# Fitting an antibody to dihydroneopterin aldolase

How do you grip a protein surface where charged and polar side chains are interspersed with greasy ones? Burying the greasy groups can pay, but polar groups stripped of water need new partners. That is our problem on bacterial 7,8-dihydroneopterin aldolase, at a site built from helices, a strand region and nearby loops.

Here is the target: MDKIVIDAIQFHGYHGVSVSERELGQKYEVDIKVGTTNGAFNLKTAGQKDDLKLTLDYAQVVDVVIEIGTQHSYQLFETLANKIAQSILHQFSATEVWVRVKKLSPPIEAEVNFAGVEIYRNKP

And here is our starting antibody Fv: VH: EVQLVESGGGLVKPGGSLRLSCAASGFSLSTRTTHWVRQAPGKGLEWVSSISVVDGEIYYADSVKGRFTISRDNSGNSLFLQMNSLRVEDTAVYYCARQKFVKLNGFAEFASDNWGQGTLVTVSS VL: QSVLTQTPSASGTPGQRVTISCSGSRSDDGVDIRYWFQQFPGAAPQLLIYRANKRASGVPARFSGSKSDTSASLAISGLRSEDEAHYYCAAYDDTLDFWVFGGGTKVTVL

Every structure and binding outcome we discuss comes from computation, not measurement. H: and L: mark the antibody's heavy and light chains, and target residues carry no prefix. Numbering is sequential along each chain. Each trial edits the best design so far, which we call the reference.

## Trial 1: H:serine 28 to leucine, H:valine 54 to isoleucine, H:alanine 108 to tyrosine

This variant shows far better predicted binding. In CDR-H1, H:Leu28 rests against Gln60, which serine only grazes. In CDR-H2, H:Ile54 keeps valine's contacts with Ile68 and Lys83, while neighbouring H:Val53 gains a backbone hydrogen bond to Ser87. In CDR-H3, H:Tyr108 still lies against Phe11 and Ile66 and pairs backbones with His12. Larger side chains plausibly bury more surface, though we cannot divide the credit. All three edits carry forward.

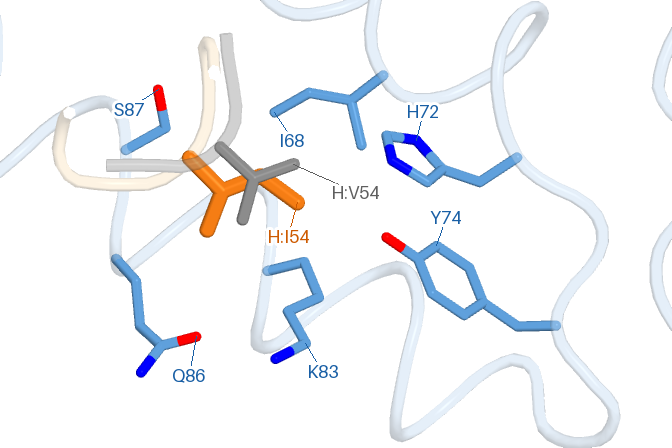
H:valine 54 to isoleucine near Ile68, Lys83 and Ser87, with the old side chain gray, the new one orange and target residues blue. Only one of the repeated predictions is pictured each time, with dashes for its possible hydrogen bonds; the text goes by what most predictions agree on, which may be fewer bonds.

## Trial 2: H:arginine 32 to lysine, H:aspartate 55 to proline, H:glutamate 109 to lysine

Let's talk about this trio. It is predicted to hurt binding badly. H:Lys32, in CDR-H1, loses arginine's salt bridge to Asp63. Proline, which has no backbone NH, loses position 55's backbone hydrogen bond to His90. H:Lys109, in CDR-H3, reverses a charge and gives up the hydrogen bond to Tyr14. Any of these losses could matter, and the reference stays.

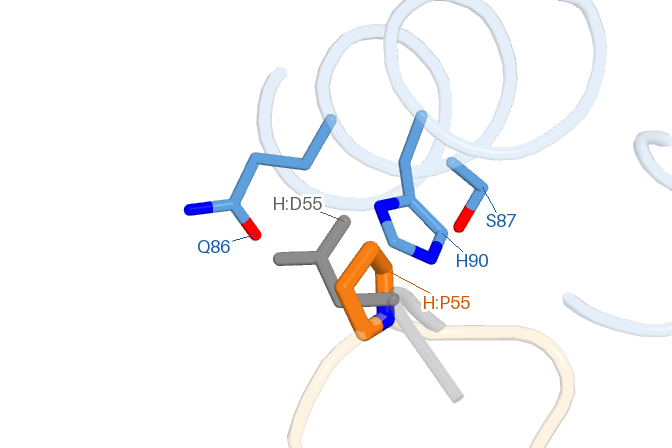
H:aspartate 55 to proline beside Gln86, Ser87 and His90.

## Trial 3: H:phenylalanine 110 to alanine

Compared with the reference, alanine here produces tighter predicted binding. The CDR-H3 ring lies across Glu67, Thr70 and Gln71, whereas alanine reaches only Thr70. Yet backbone hydrogen bonds appear from H:Gln99 to Gln71 and from H:Val53 to Gln91, even as H:Ser30 and H:Thr33 lose bonds to those glutamines. Perhaps removing bulk lets the loops settle more comfortably on the helices. We keep the alanine.

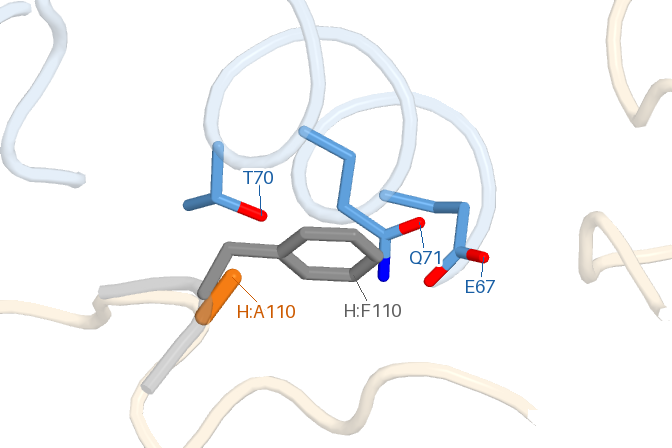
H:phenylalanine 110 to alanine facing Glu67, Thr70 and Gln71.

## Trial 4: H:phenylalanine 101 to tyrosine

Of the reference and this variant, neither is predicted to be clearly the better binder. The CDR-H3 ring stays on Ile66 and Glu67, now reaches Thr70, and hydrogen bonds to Asp63. Meanwhile, H:Tyr108 leaves Phe11 and L:Lys54 loses its bond to Tyr14. Gains and losses may simply cancel, and phenylalanine stays.

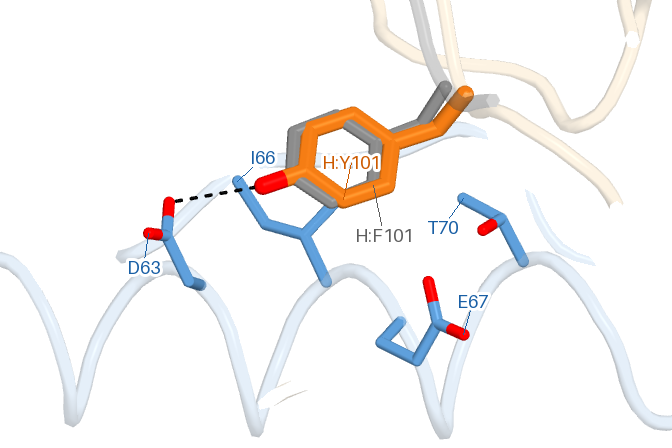
H:phenylalanine 101 to tyrosine among Asp63, Ile66, Glu67 and Thr70.

## Trial 5: H:aspartate 55 to glutamate, L:lysine 54 to leucine

This variant shows far poorer predicted binding. The longer acid hydrogen bonds to His90 instead of Gln86, and H:Val53 loses its backbone bonds to Ser87 and Gln91. In CDR-L2, leucine cannot reproduce lysine's hydrogen bond to Tyr14 and makes no lasting contact. Both edits are suspects, and we keep neither.

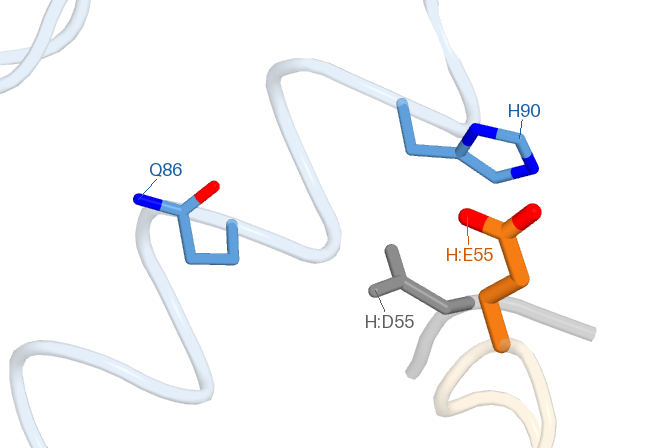
H:aspartate 55 to glutamate with Gln86 and His90.

## Trial 6: H:isoleucine 54 to arginine, H:phenylalanine 101 to tyrosine, L:arginine 51 to threonine

Now consider these three. They are predicted to hurt binding severely, and the antibody cannot be placed reliably, so we reason from the old contacts. Arginine at H:54 would bring positive charge toward Ile68 and Lys83. Threonine in CDR-L2 is probably too short to replace L:Arg51 against Tyr14 and the Arg22 backbone. Since H:Tyr101 alone is neutral, suspicion falls on those two. The reference stands.

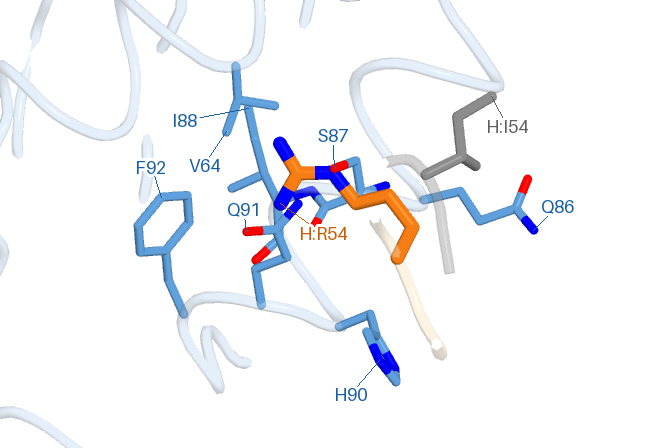
H:isoleucine 54 to arginine, laid onto the earlier design's pose, near Gln86, Ser87, His90 and Gln91.

## Trial 7: H:phenylalanine 107 to leucine, L:aspartate 97 to tyrosine

Against the reference, this pair produces tighter predicted binding. H:Leu107, in CDR-H3, retains Gln10, Phe11 and Lys27 and adds His12, so this strand region does not seem to need a ring. L:Tyr97, in CDR-L3, still hydrogen bonds to His72 and now also leans against it, as an aromatic side chain readily can. Either edit could be responsible, and both carry forward.

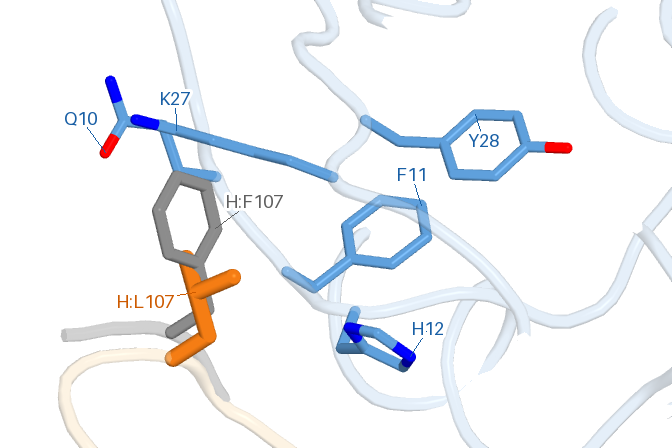
H:phenylalanine 107 to leucine against Gln10, Phe11, His12 and Lys27.

## Trial 8: H:leucine 107 to glutamate

Between the reference and the glutamate variant, the better predicted binder is the reference. Glutamate gains a hydrogen bond to His12 but lets go of Gln10 and Phe11. Although it touches Lys27, no salt bridge appears. Nonpolar coverage seems worth more here than the new bond, so leucine stays.

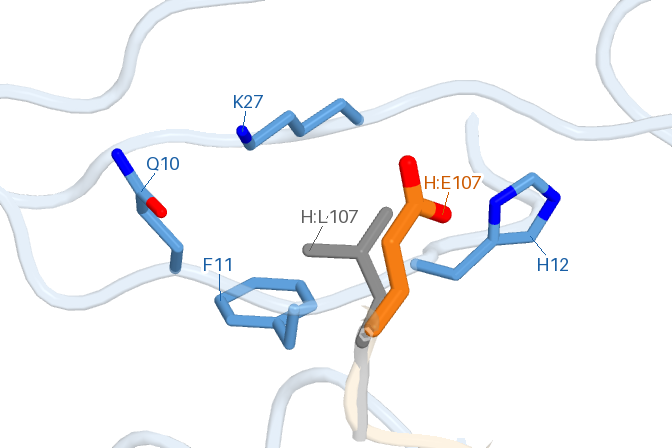
H:leucine 107 to glutamate with Gln10, Phe11, His12 and Lys27.

## Trial 9: H:glycine 56 to alanine, H:lysine 100 to serine, H:alanine 110 to valine

This variant shows much poorer predicted binding. Position 56 loses its faint touch on His90, position 100 only brushes Gln71 before and after, and H:Val110 adds Gln71 to its Thr70 contact. In CDR-H2, H:Val53 and H:Ile54 lose backbone bonds to Gln91 and Ser87, respectively. Losing a flexible glycine or restoring bulk at 110 might shift the fit. We discard all three.

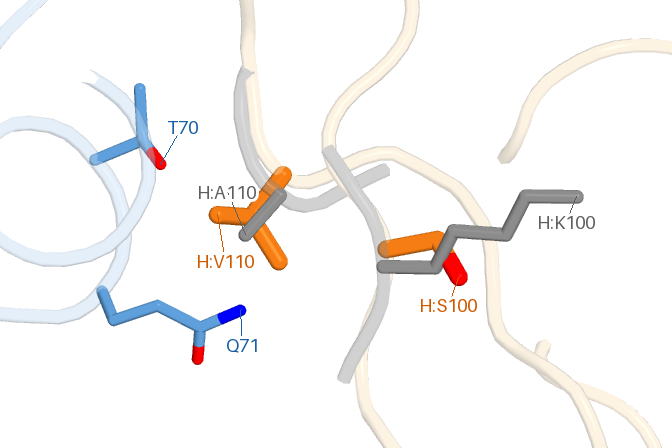
H:alanine 110 to valine and H:lysine 100 to serine, with Thr70 and Gln71.

## Trial 10: H:leucine 28 to proline, H:phenylalanine 101 to tryptophan, H:tyrosine 108 to glutamate

Let's turn to this combination. It is predicted to hurt binding greatly and leaves no trustworthy bound arrangement. Proline could distort CDR-H1 near Gln60, tryptophan could crowd the helix at Ile66, and glutamate would put charge against nonpolar Phe11 and Ile66. These remain guesses, and the reference is unchanged.

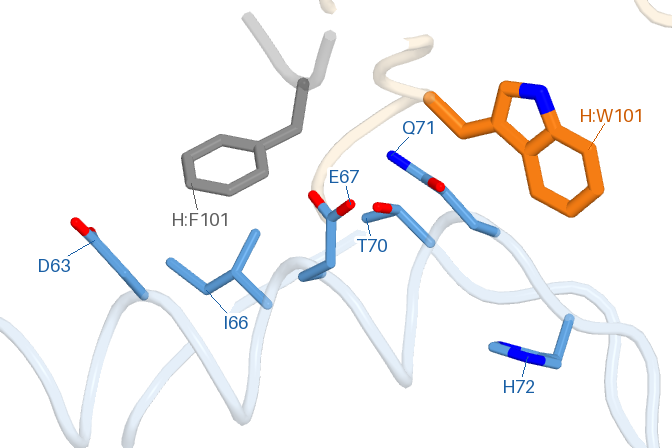
H:phenylalanine 101 to tryptophan, laid onto the earlier design's pose, near Asp63, Ile66, Glu67 and Thr70.

## Trial 11: H:aspartate 55 to glutamate

On its own, this edit produces far looser predicted binding than the reference. Aspartate hydrogen bonds to Gln86 and, through its backbone, to His90. Glutamate engages only His90, and H:Val53 again loses its bonds to Ser87 and Gln91. The charge is identical, so one extra methylene apparently unseats the loop. That could suffice to explain trial 5. Aspartate stays.

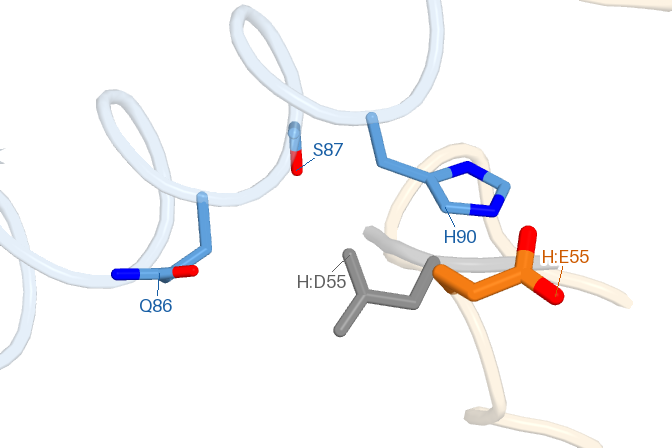
H:aspartate 55 to glutamate beside Gln86, Ser87 and His90.

## Trial 12: H:aspartate 55 to glutamate, H:glutamine 99 to asparagine, H:leucine 107 to phenylalanine

Of the two designs, the reference is predicted to bind far better, and we retain it. H:Glu55 again abandons Gln86. H:Asn99, in CDR-H3, still hydrogen bonds to Gln71, but no longer through its backbone. H:Phe107 trades His12 for Leu104. With the glutamate present, we learn little about the other edits.

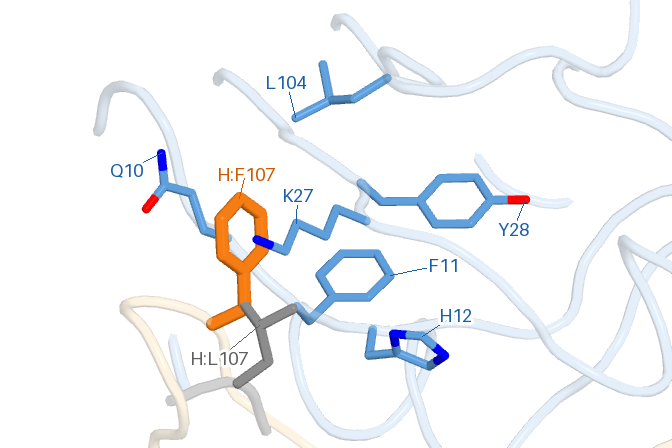
H:leucine 107 to phenylalanine among Gln10, Phe11, His12, Lys27 and Leu104.

## Trial 13: H:phenylalanine 101 to tyrosine, H:tyrosine 108 to phenylalanine

This variant shows far poorer predicted binding. H:Tyr101 again bonds to Asp63. H:Phe108 keeps Ile66 and the His12 backbone pairing but loses Phe11, and CDR-H2 loses bonds to Gln86 and Ser87. The missing hydroxyl at 108, or the combination, is implicated. Trial 4 loses Phe11 without a penalty, however, so the local contacts do not explain the drop. We keep neither edit.

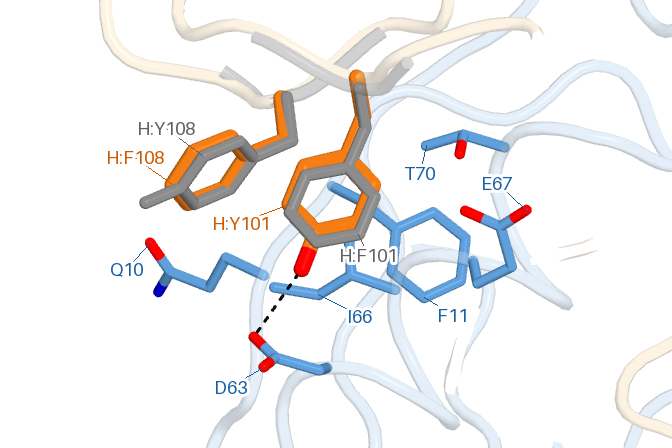
H:phenylalanine 101 to tyrosine and H:tyrosine 108 to phenylalanine, with Phe11, Asp63 and Ile66.

## Trial 14: H:aspartate 55 to glutamate, H:glutamate 109 to valine, H:alanine 110 to phenylalanine

Let's look at these together. They are predicted to hurt binding sharply. H:Glu55 now has no stable partner, H:Val109 forfeits Tyr14 and scarcely reaches His12, and H:Phe110 leaves Thr70 and only skims Gln71. The edits at 55 and 110 each run against an earlier single-edit result, so we cannot judge valine separately. The reference holds.

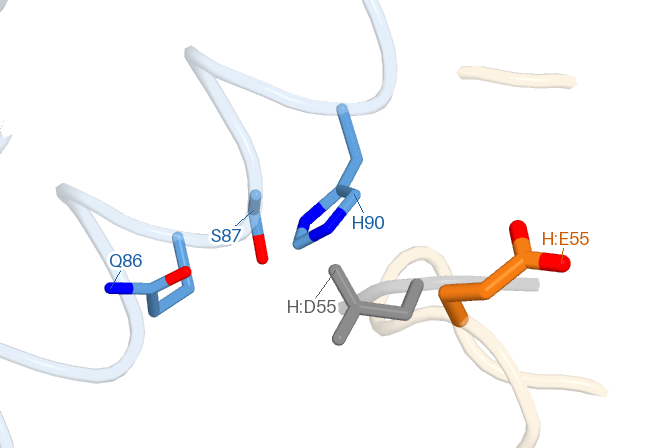
H:aspartate 55 to glutamate near Gln86, Ser87 and His90.

## Trial 15: H:serine 30 to glutamine, H:isoleucine 54 to tyrosine, H:alanine 110 to leucine

Compared with the reference, these edits produce far looser predicted binding, with no dependable placement on the target. Each enlarges a residue already in contact: H:Ser30 at Gln91, H:Ile54 at Ile68 and Lys83, and H:Ala110 at Thr70. Crowding is a reasonable inference, though we cannot locate it. None carries forward.

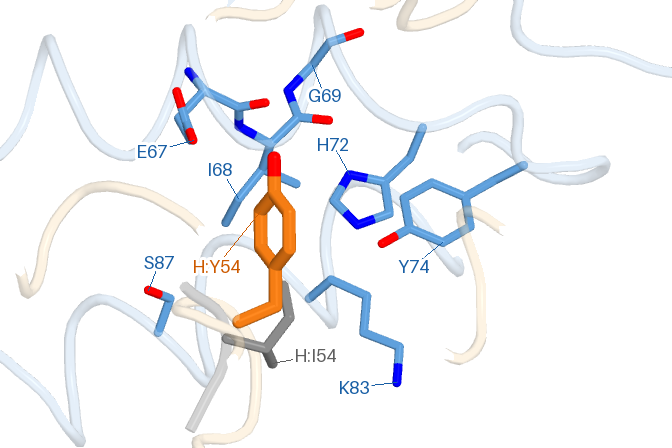
H:isoleucine 54 to tyrosine, laid onto the earlier design's pose, near Ile68, His72, Tyr74 and Lys83.

## What this target wants

Our best design comes from trial 7, combining H:Leu28, H:Ile54, H:Leu107, H:Tyr108, H:Ala110 and L:Tyr97. Its modelled interface is confident, and it is predicted to bind far better than the starting antibody.

Here is its sequence: VH: EVQLVESGGGLVKPGGSLRLSCAASGFLLSTRTTHWVRQAPGKGLEWVSSISVIDGEIYYADSVKGRFTISRDNSGNSLFLQMNSLRVEDTAVYYCARQKFVKLNGLYEAASDNWGQGTLVTVSS VL: QSVLTQTPSASGTPGQRVTISCSGSRSDDGVDIRYWFQQFPGAAPQLLIYRANKRASGVPARFSGSKSDTSASLAISGLRSEDEAHYYCAAYDDTLYFWVFGGGTKVTVL

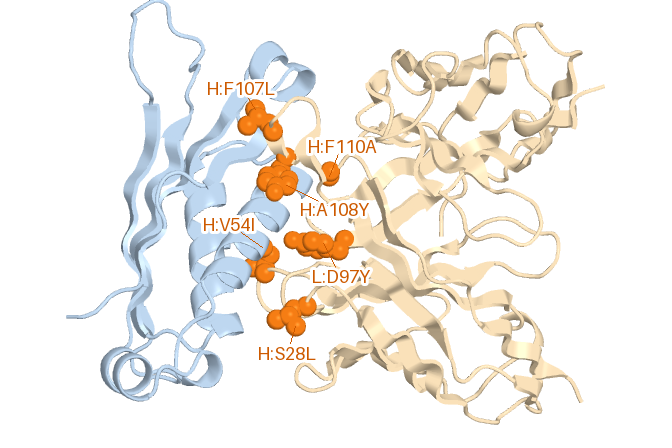
The whole final complex, with the target pale blue, the binder pale orange and side chains that differ from the start as orange spheres.

On the helices, the predictions favor compact residues that let the antibody's backbone hydrogen bond to the target. That means branched nonpolar H:Val53 and H:Ile54 at Ile68, short H:Asp55 at Gln86 and His90, and small H:Ala110 at Thr70. Phenylalanine and tyrosine serve about equally at H:101.

Elsewhere, they favor side chains that cover surface: leucine at H:28 on Gln60, leucine at H:107 and tyrosine at H:108 over Phe11, and tyrosine at L:97 on His72. The favored design also retains H:Arg32 against Asp63, and H:Glu109 and L:Arg51 around Tyr14, though none of these is tested alone.

The clearest things to avoid, by these predictions, are glutamate at H:55 or H:107 and phenylalanine at H:110. Arginine or tyrosine at H:54 also looks risky, on evidence from combined edits only. Above all, the predictions favor edits that leave CDR-H2 seated against its helix.